# Fitting an antibody to a LysR family regulator: which side chains suit the site?

The chemical problem at this site is that oily and charged groups sit side by side. Its helices and neighbouring loops present leucine, methionine and phenylalanine among glutamates, an aspartate and basic residues. A binder has to cover the nonpolar patches without leaving buried polar groups short of partners.

The target is a LysR family transcriptional regulator from Enterobacteriaceae, possibly just one domain of it.

Target sequence: AQQNILALLHTFETAALHMSFTKAATTLSLTQGAVSQRMRSLESMLGFRLFIRMTRKLQLTDEGERLLSVLAFSLKRISDE

Starting antibody Fv: VH: EVKLLESGPGLVAPSESLSITCTISGFERTYGGVSWIRQPPGKGLEWLGVIYSRGYKAFNSLFKSRLSITRDNSKSQVFLEMDSLQTDDTAMYYCAKMIIVQYNSYWGQGTSVTVSS VL: EIVMTQSPKFMSTSIGDRVNITCKATQNVGQYLTWYQQKPGQSPQALIFLTSKRATGVPARFTGSGSGTDFTLTINNVKSEDLADYFCLQQFSLTPTFGSGTKLEIK

Modelled complex:
Amino acid sequence: AQQNILALLHTFETAALHMSFTKAATTLSLTQGAVSQRMRSLESMLGFRLFIRMTRKLQLTDEGERLLSVLAFSLKRISDE
Amino acid sequence: EVKLLESGPGLVAPSESLSITCTISGFERTYGGVSWIRQPPGKGLEWLGVIYSRGYKAFNSLFKSRLSITRDNSKSQVFLEMDSLQTDDTAMYYCAKMIIVQYNSYWGQGTSVTVSS
Amino acid sequence: EIVMTQSPKFMSTSIGDRVNITCKATQNVGQYLTWYQQKPGQSPQALIFLTSKRATGVPARFTGSGSGTDFTLTINNVKSEDLADYFCLQQFSLTPTFGSGTKLEIK
């Protein structure tokens, strides 16, 4: 079934705020593999990469940083409704 | 290593326009947009606006009517233009990559602009 | 617009002391709070991002805490090289805003 895009975006924000797919997985009660697969699915739906894998660091692409800045405000508004 | 360097006019007469160039060099990998920030002498930092690699822009509402931010990707340059300068626009002007996930800082050294007759 | 109010505006302290600098936002900014250090004659450098995460190379004596509207930068065991201005920045909204700044002087 199609994943809810809001759930994928929430997973993205959680991963970025923790800087770690493993820590995001713990927060979301998912496996690290499930978080990673959600991020690949989101990237496929958007048509661009959100993350850069560097030696032990998780970093965002330019597109990932822009998305995070928009989501910070937008998800807070939705949550407050 | 990403480096940013500002180049501007130094001295501008009141009511004239300012144009500053930010030249970006080093790795082509980018994290976030390029922002402009200014700092009047002895005072705090003031965010002016941002442009992203795909051309999206946002501006501080206090300056929006006087600012233009553009980019030339072929030259790896971002441009700030500000109209109708007054003496209180005297400041150090910086370009920076002000990303959220900020393991490293990427700020230019700044360029000083004085607005005086 | 989200206004960020820092206190104190100035602080004079001695080597070895513990310093707290606060930043208060006019609305909830979640965890989207960054602390910058600006040493005399230099550009700002990130110290802490996402409220509590240290930038690369930042000593563990710098810690960040808080959430929502109230945030603190703590400097433990102040050293002479900590003489600087310190600024918070909210990055929650599409138009980030800096705090008013804190000047730290070392006696």
């Amino acid at each position: 079934a199609q994943q809810n895009i809001l759930a994928l975006l929430h997973t993205f924000e959680t991963a970025a705020l923790h800087m770690s797919f493993t820590k995001a997985a713990t927060t979301l009660s998912l496996t690290q593999g499930a978080v990673s697969q959600r991020m690949r699915s989101l990237e496929s739906m958007l048509g661009f990469r959100l993350f850069i894998r560097m030696t032990r660091k998780l970093q965002l692409t330019d597109e990932g940083e822009r998305l995070l800045s928009v989501l910070a405000f937008s998800l807070k508004r939705i949550s407050d409704e | 290593e990403v480096k940013l360097l500002e180049s501007g006019p130094g001295l501008v007469a009141p009511s004239e326009s300012l144009s500053i160039t930010c030249t970006i060099s080093g790795f082509e990998r980018t994290y976030g947009g390029v922002s402009w920030i200014r700092q009047p002498p002895g005072k705090g930092l003031e965010w002016l606006g941002v442009i992203y690699s795909r051309g999206y822009k946002a501006f501080n509402s206090l300056f929006k009517s006087r600012l233009s931010i553009t980019r030339d990707n072929s030259k790896s340059q971002v441009f700030l233009e500000m109209d109708s300068l007054q003496t209180d626009d005297t400041a150090m002007y910086y370009c920076a990559k002000m990303i959220i996930v900020q393991y490293n800082s990427y700020w230019g050294q700044g360029t000083s602009v004085t607005v005086s007759s | 617009e989200i206004v960020m109010t820092q206190s104190p505006k100035f602080m004079s302290t001695s080597i070895g002391d513990r310093v707290n600098i606060t930043c208060k936002a006019t609305q909830n900014v979640g965890q989207y709070l960054t602390w910058y250090q600006q040493k005399p004659g230099q550009s700002p450098q990130a110290l802490i991002f996402l409220t509590s995460k240290r930038a690369t190379g930042v000593p563990a004596r710098f810690t960040g805490s808080g959430s929502g509207t109230d945030f603190t930068l703590t400097i433990n065991n102040v050293k002479s090289e900590d003489l600087a201005d310190y600024f918070c920045l909210q990055q929650f909204s599409l138009t980030p805003t800096f705090g008013s700044g804190t000047k730290l002087e070392i006696k």

Numbering runs sequentially along each chain. All structures and binding outcomes here come from computer prediction, and none is measured.

At the start, heavy-chain CDR-H3 lies against target Met19, Glu65 and Leu68, while CDR-H1 and CDR-H2 meet target Asp62, Glu63 and Arg66. The light chain covers the area around target Leu17 and Phe73. Each design is built on, and compared with, the best one so far, called the current lead.

## 1. Heavy-chain p.Tyr31Phe, p.Gly32Asn and p.Ile99Val; light-chain p.Phe92Trp

Heavy-chain Tyr31 grazes target Asp62, the Gly32 backbone hydrogen-bonds to that aspartate, and Ile99 rests on target Glu65. Light-chain Phe92 lies against target Ala72, Phe73 and Lys76.

This design comes out behind in the prediction, so the starting antibody remains the lead. The complex cannot be placed reliably, leaving the new contacts unknown. Extra bulk at heavy-chain 32 or light-chain 92 could crowd the interface, but no mutation can be singled out.

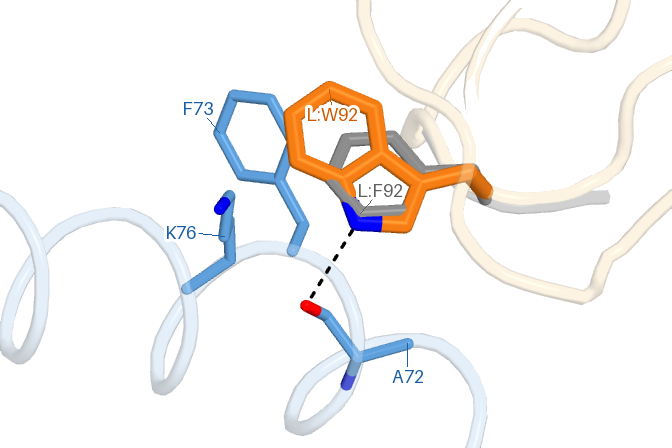
Light-chain p.Phe92Trp beside target Ala72, Phe73 and Lys76, with the old side chain gray, the new one orange and target residues blue. Only one of the repeated predictions is pictured each time, with dashes for its possible hydrogen bonds; some don't hold up in repeat predictions, and the text doesn't count them.

## 2. Heavy-chain p.Arg54Lys and p.Ile99Thr

Arg54 in CDR-H2 forms a salt bridge with target Glu63, and Ile99 in CDR-H3 sits against target Glu65.

Predicted binding is stronger, and the pair becomes the current lead. Lys54 has no lasting target contact, so the salt bridge appears dispensable. Thr99 still touches Glu65, and a small polar residue may be a better neighbour for a carboxylate than isoleucine is. This design cannot divide the credit between the mutations.

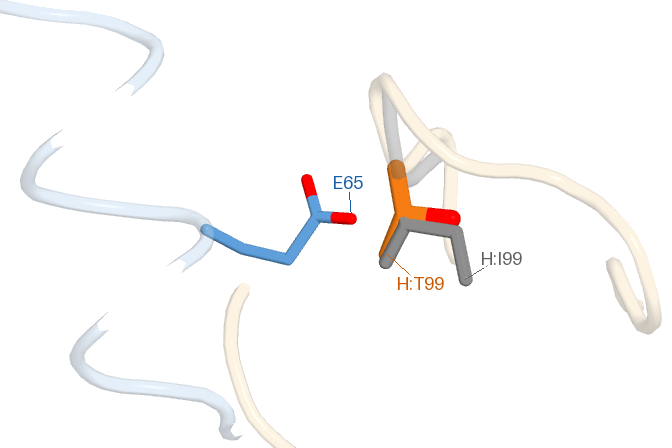
Heavy-chain p.Ile99Thr beside target Glu65.

## 3. Heavy-chain p.Gly32Leu, p.Tyr52Leu and p.Lys97Gln; light-chain p.Tyr32Ile

In the heavy chain, Gly32 bonds to target Asp62 through its backbone, Lys97 brushes the same residue, and Tyr52 leans on target Arg66. Light-chain Tyr32 hydrogen-bonds to target Glu13 and covers target Leu17, Leu68 and Ala72.

The design falls far behind in the prediction and is dropped. No trustworthy binding geometry emerges. Isoleucine cannot reproduce light-chain Tyr32's combination of ring and hydroxyl, which is one plausible cause among several.

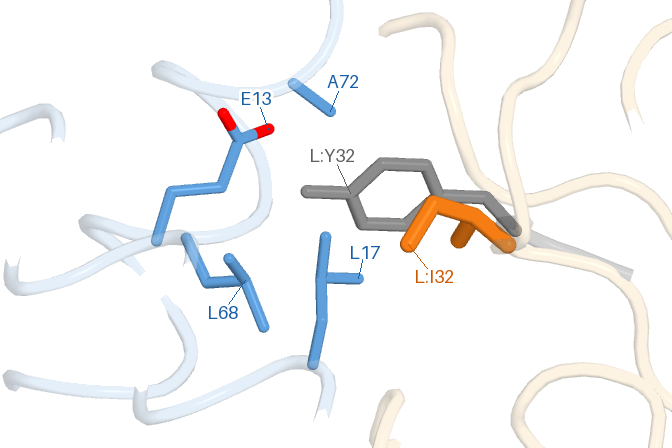
Light-chain p.Tyr32Ile, laid onto the earlier design's pose, with target Glu13, Leu17, Leu68 and Ala72.

## 4. Heavy-chain p.Val101Thr

Val101 in CDR-H3 nestles against target Met19 and Leu60, and its backbone hydrogen-bonds to target Glu65.

The mutant is expected to be a stronger binder and takes over as lead. Thr101 keeps those contacts and adds a side-chain hydrogen bond to Glu65. Threonine has nearly the shape of valine, so it probably fills the same space while giving the carboxylate a partner. Heavy-chain Tyr103 also picks up target Ile52 and Gln59, and light-chain Phe49 picks up target Met19.

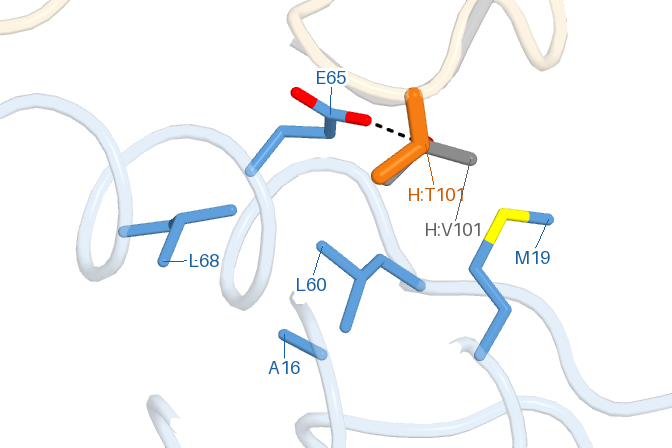
Heavy-chain p.Val101Thr among target Ala16, Met19, Leu60, Glu65 and Leu68.

## 5. Light-chain p.Pro96Tyr

Pro96 in CDR-L3 makes no consistent contact with the target.

Predicted binding is essentially unchanged, and the lead keeps its proline. Tyr96 only just reaches target Ser69, while light-chain Lys53 loses its contact with target Met19. The ring seems to fit without finding much to do.

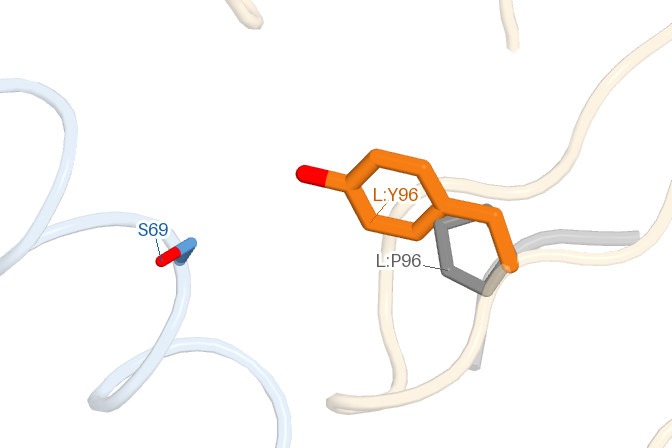
Light-chain p.Pro96Tyr near target Ser69.

## 6. Light-chain p.Phe92Ile

Phe92 in CDR-L3 spans target Ala72, Phe73 and Lys76.

This one comes out ahead in the prediction and is carried forward. Ile92 still touches Ala72 and Lys76, and now makes a backbone-to-backbone hydrogen bond with Phe73. Light-chain Gln27 gains a hydrogen bond and close contact with Lys76, and light-chain Leu94 shifts from target Val70 to Phe73. Heavy-chain Tyr103 lets go of target Ile52. The smaller side chain may let the light chain settle more snugly on the helix.

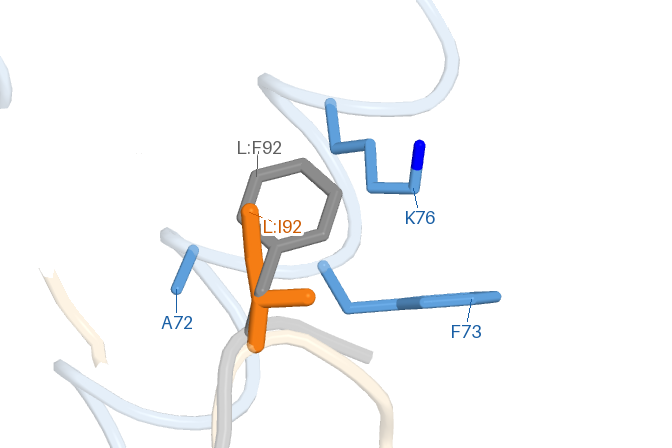
Light-chain p.Phe92Ile with target Ala72, Phe73 and Lys76.

## 7. Heavy-chain p.Tyr31Lys

Tyr31 in CDR-H1 has only a glancing contact with target Asp62.

Predicted binding is much weaker, so the tyrosine stays. Lys31 is just as marginal against Asp62 and forms no salt bridge, despite the opposite charges. The contacts do not explain the drop, though the ring might help support the loop.

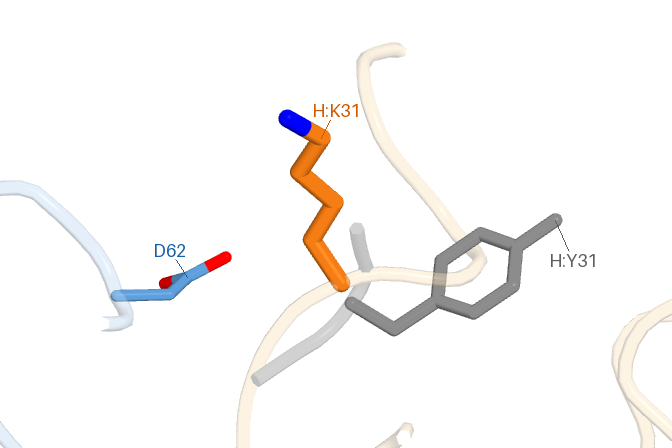
Heavy-chain p.Tyr31Lys near target Asp62.

## 8. Light-chain p.Leu94Gln

In the current lead, Leu94 of CDR-L3 rests on target Phe73.

The mutant is expected to be a weaker binder and is set aside. Gln94 leaves Phe73 and merely skims target Ser69 and Val70. A polar amide is probably a poor substitute for leucine on this hydrophobic patch.

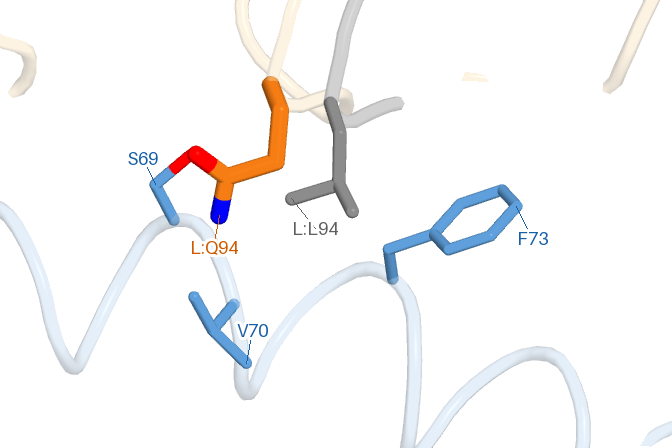
Light-chain p.Leu94Gln with target Ser69, Val70 and Phe73.

## 9. Heavy-chain p.Tyr56Phe; light-chain p.Lys53Arg

Heavy-chain Tyr56 lies against target Arg66. Light-chain Lys53 touches target His18 and Met19 and hydrogen-bonds to the His18 backbone.

The pair comes out far behind in the prediction, and neither mutation is kept. Phe56 still meets Arg66. Arg53 bonds to the backbone of target Leu17 and His18 but leaves Met19. Elsewhere, light-chain Leu94 regains target Val70, and heavy-chain Gly32 loses its bond to target Asp62. The lost contacts may matter, but either mutation could be responsible.

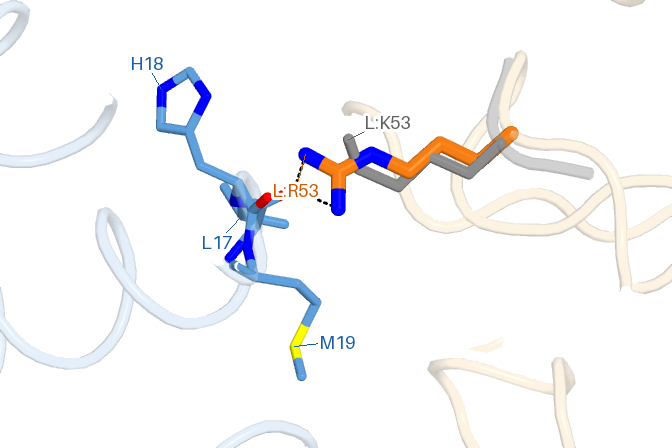
Light-chain p.Lys53Arg with target Leu17, His18 and Met19.

## 10. Heavy-chain p.Thr99Val

Thr99 in CDR-H3 sits against target Glu65.

With valine here, predicted binding is much weaker, so threonine is retained. Val99 touches Glu65 too, and the contacts alone do not account for the difference. Since the swap replaces only a hydroxyl with a methyl, polarity probably matters beside this carboxylate. That fits the threonine in design 2 and the valine in design 1, although both came with other mutations.

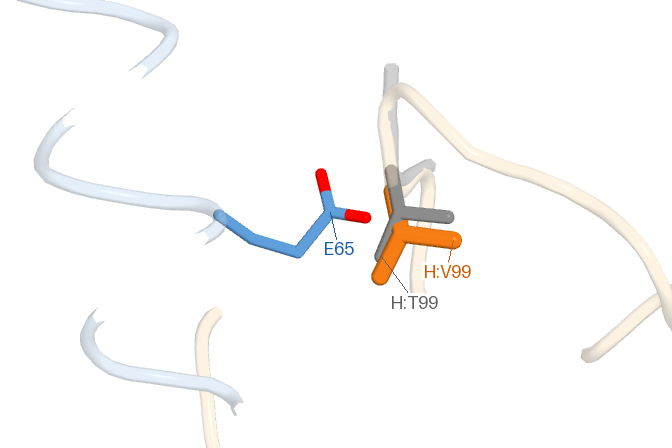
Heavy-chain p.Thr99Val beside target Glu65.

## 11. Light-chain p.Lys53Tyr

Lys53 in CDR-L2 bonds to the backbone of target His18 and lies along His18 and Met19.

The prediction puts this design about level with the current lead, which stays in place. Tyr53 hydrogen-bonds to the backbone of target Leu17 and His18 and keeps the Met19 contact, which light-chain Leu50 now shares. A positive charge therefore seems unnecessary here. Lysine and tyrosine both reach Met19, whereas the arginine in design 9 does not.

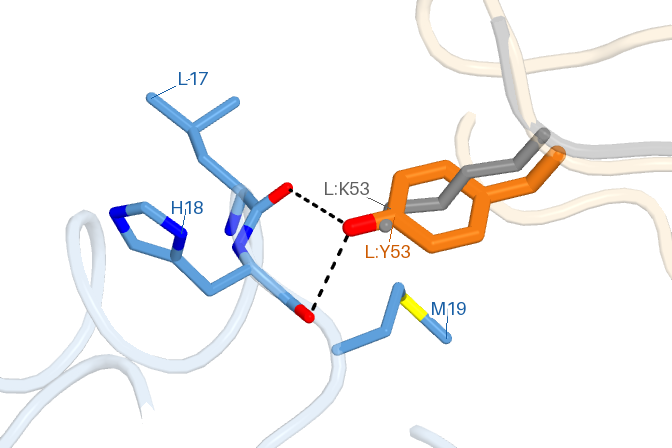
Light-chain p.Lys53Tyr with target Leu17, His18 and Met19.

## 12. Heavy-chain p.Asn104Glu

Asn104 in CDR-H3 lightly brushes target Gln59.

The design comes out behind in the prediction and is discarded. Glu104 finds no steady partner on the target. So small a contact loss explains little, but extra negative charge may be unwelcome on a loop that binds target Glu65.

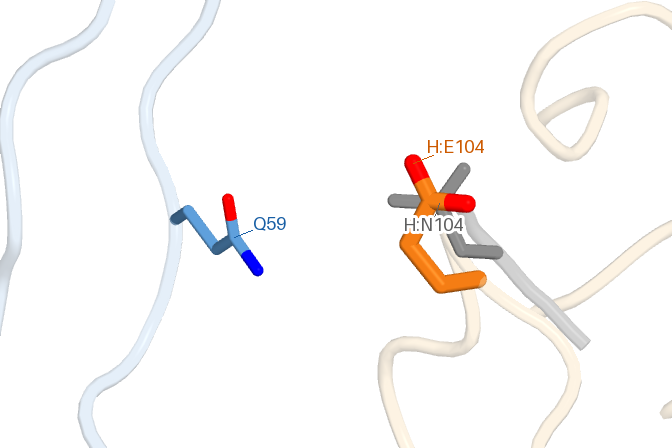
Heavy-chain p.Asn104Glu near target Gln59.

## 13. Heavy-chain p.Thr30Val; light-chain p.Ser93Asn

Both residues are at the fringe, with heavy-chain Thr30 grazing target Asp62 and light-chain Ser93 grazing target Phe73.

This is expected to be a much weaker binder, so the lead is unchanged. Val30 still skims Asp62, and Asn93 skims target Ser69. Heavy-chain Tyr31 gains contacts with target Ile52 and Gln59, and heavy-chain Tyr52 with Asp62.

However, heavy-chain Lys97 loses the salt bridge it has with Asp62 in the lead, and heavy-chain Thr101 loses its backbone bond to target Glu65. Light-chain Gln27 also stops bonding to target Lys76. One or both mutations appear to shift the binder away from its polar anchors.

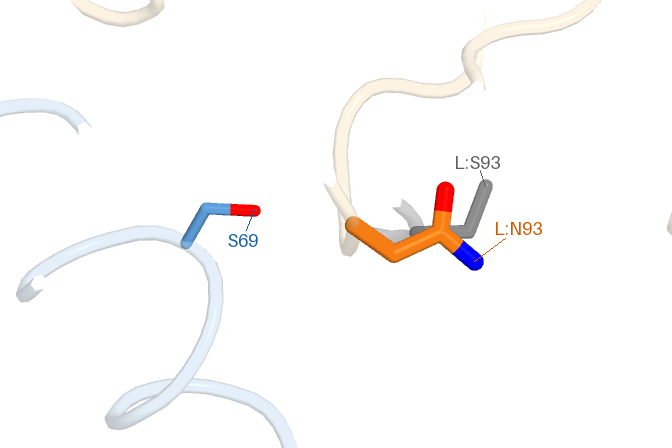
Light-chain p.Ser93Asn near target Ser69, with the old binder laid onto the new pose.

## 14. Heavy-chain p.Gly33Ser, p.Tyr52Trp and p.Ser53Gly; light-chain p.Ser93Thr

In the current lead, heavy-chain Gly33 and Ser53 have no stable target contacts, and Tyr52 leans on target Arg66. Light-chain Ser93 just reaches target Phe73.

Predicted binding is stronger, and all four mutations are carried forward. Trp52 covers target Glu65 as well as Arg66, Thr93 sits firmly on Phe73, and light-chain Leu94 adds target Val70. Ser33 and Gly53 remain uninvolved, and the salt bridge from heavy-chain Lys97 to target Asp62 disappears. The broader ring and threonine's extra methyl plausibly improve surface coverage, but neither is tested alone.

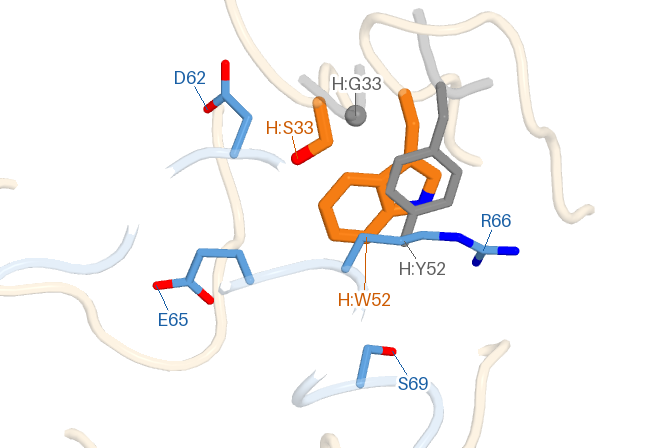
Heavy-chain p.Tyr52Trp and p.Gly33Ser with target Asp62, Glu65, Arg66 and Ser69.

## 15. Heavy-chain p.Trp52Asp and p.Thr101Phe; light-chain p.Gln31Leu and p.Tyr32Trp

Heavy-chain Trp52 covers target Glu65 and Arg66, while Thr101 bonds to Glu65 and touches target Met19. Light-chain Gln31 brushes target Leu17, and Tyr32 bonds to target Glu13 while covering Leu17, Leu68 and Ala72.

The design lands far behind in the prediction and is not kept. Its placement is too uncertain to read contacts from. Asp52 could repel Glu65, and Phe101 and Trp32 each trade a bonding hydroxyl for bulk, so there are several possible causes.

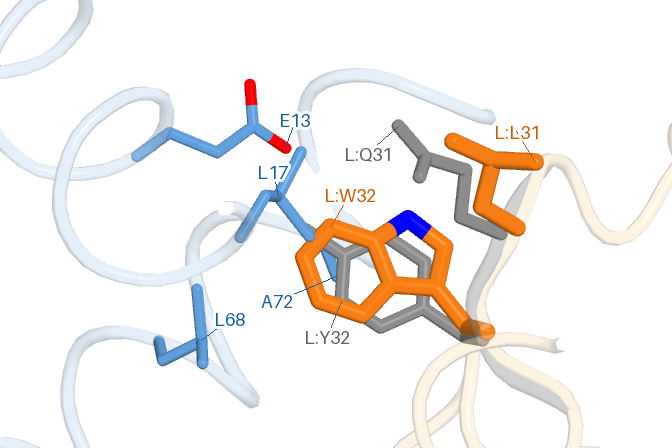
Light-chain p.Tyr32Trp and p.Gln31Leu, laid onto the earlier design's pose, with target Glu13, Leu17, Leu68 and Ala72.

## The resulting antibody

Design 14 is the best overall, with a confidently modelled interface and much stronger predicted binding than the start. It carries heavy-chain p.Gly33Ser, p.Tyr52Trp, p.Ser53Gly, p.Arg54Lys, p.Ile99Thr and p.Val101Thr, plus light-chain p.Phe92Ile and p.Ser93Thr.

Final sequence: VH: EVKLLESGPGLVAPSESLSITCTISGFERTYGSVSWIRQPPGKGLEWLGVIWGKGYKAFNSLFKSRLSITRDNSKSQVFLEMDSLQTDDTAMYYCAKMTITQYNSYWGQGTSVTVSS VL: EIVMTQSPKFMSTSIGDRVNITCKATQNVGQYLTWYQQKPGQSPQALIFLTSKRATGVPARFTGSGSGTDFTLTINNVKSEDLADYFCLQQITLTPTFGSGTKLEIK

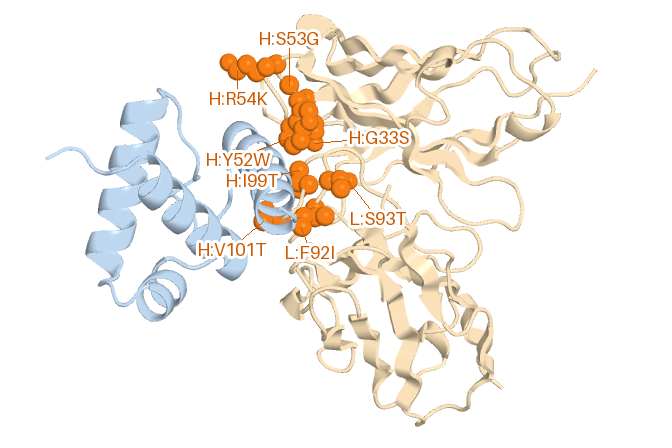
The whole final complex, with the target pale blue, the binder pale orange and side chains that differ from the start as orange spheres.

## What this target wants from a binder

Around target Glu65, the predictions favor small hydroxyl-bearing side chains. Threonine beats valine at both heavy-chain 99 and 101, while heavy-chain Ile100 supplies a backbone bond and covers target Leu68 and Ser69. Along the helix from target Val70 to Lys76, they favor aliphatic residues, with isoleucine over phenylalanine at light-chain 92 and leucine over glutamine at 94.

Other preferences rest on combined mutations and are less certain. The best design has heavy-chain Trp52 and Tyr56 on target Arg66, heavy-chain Gly32 at target Asp62, and light-chain Thr93 on target Phe73. Light-chain Tyr32 links target Glu13 to the neighbouring hydrophobic patch. Light-chain 53 accepts lysine or tyrosine, both of which bond to the target backbone and touch Met19.

The predictions argue against stripping hydroxyls beside Glu65, putting glutamate at heavy-chain 104, or replacing heavy-chain Tyr31 with lysine. Here they reward close fit and well-placed hydrogen bonds more consistently than salt bridges.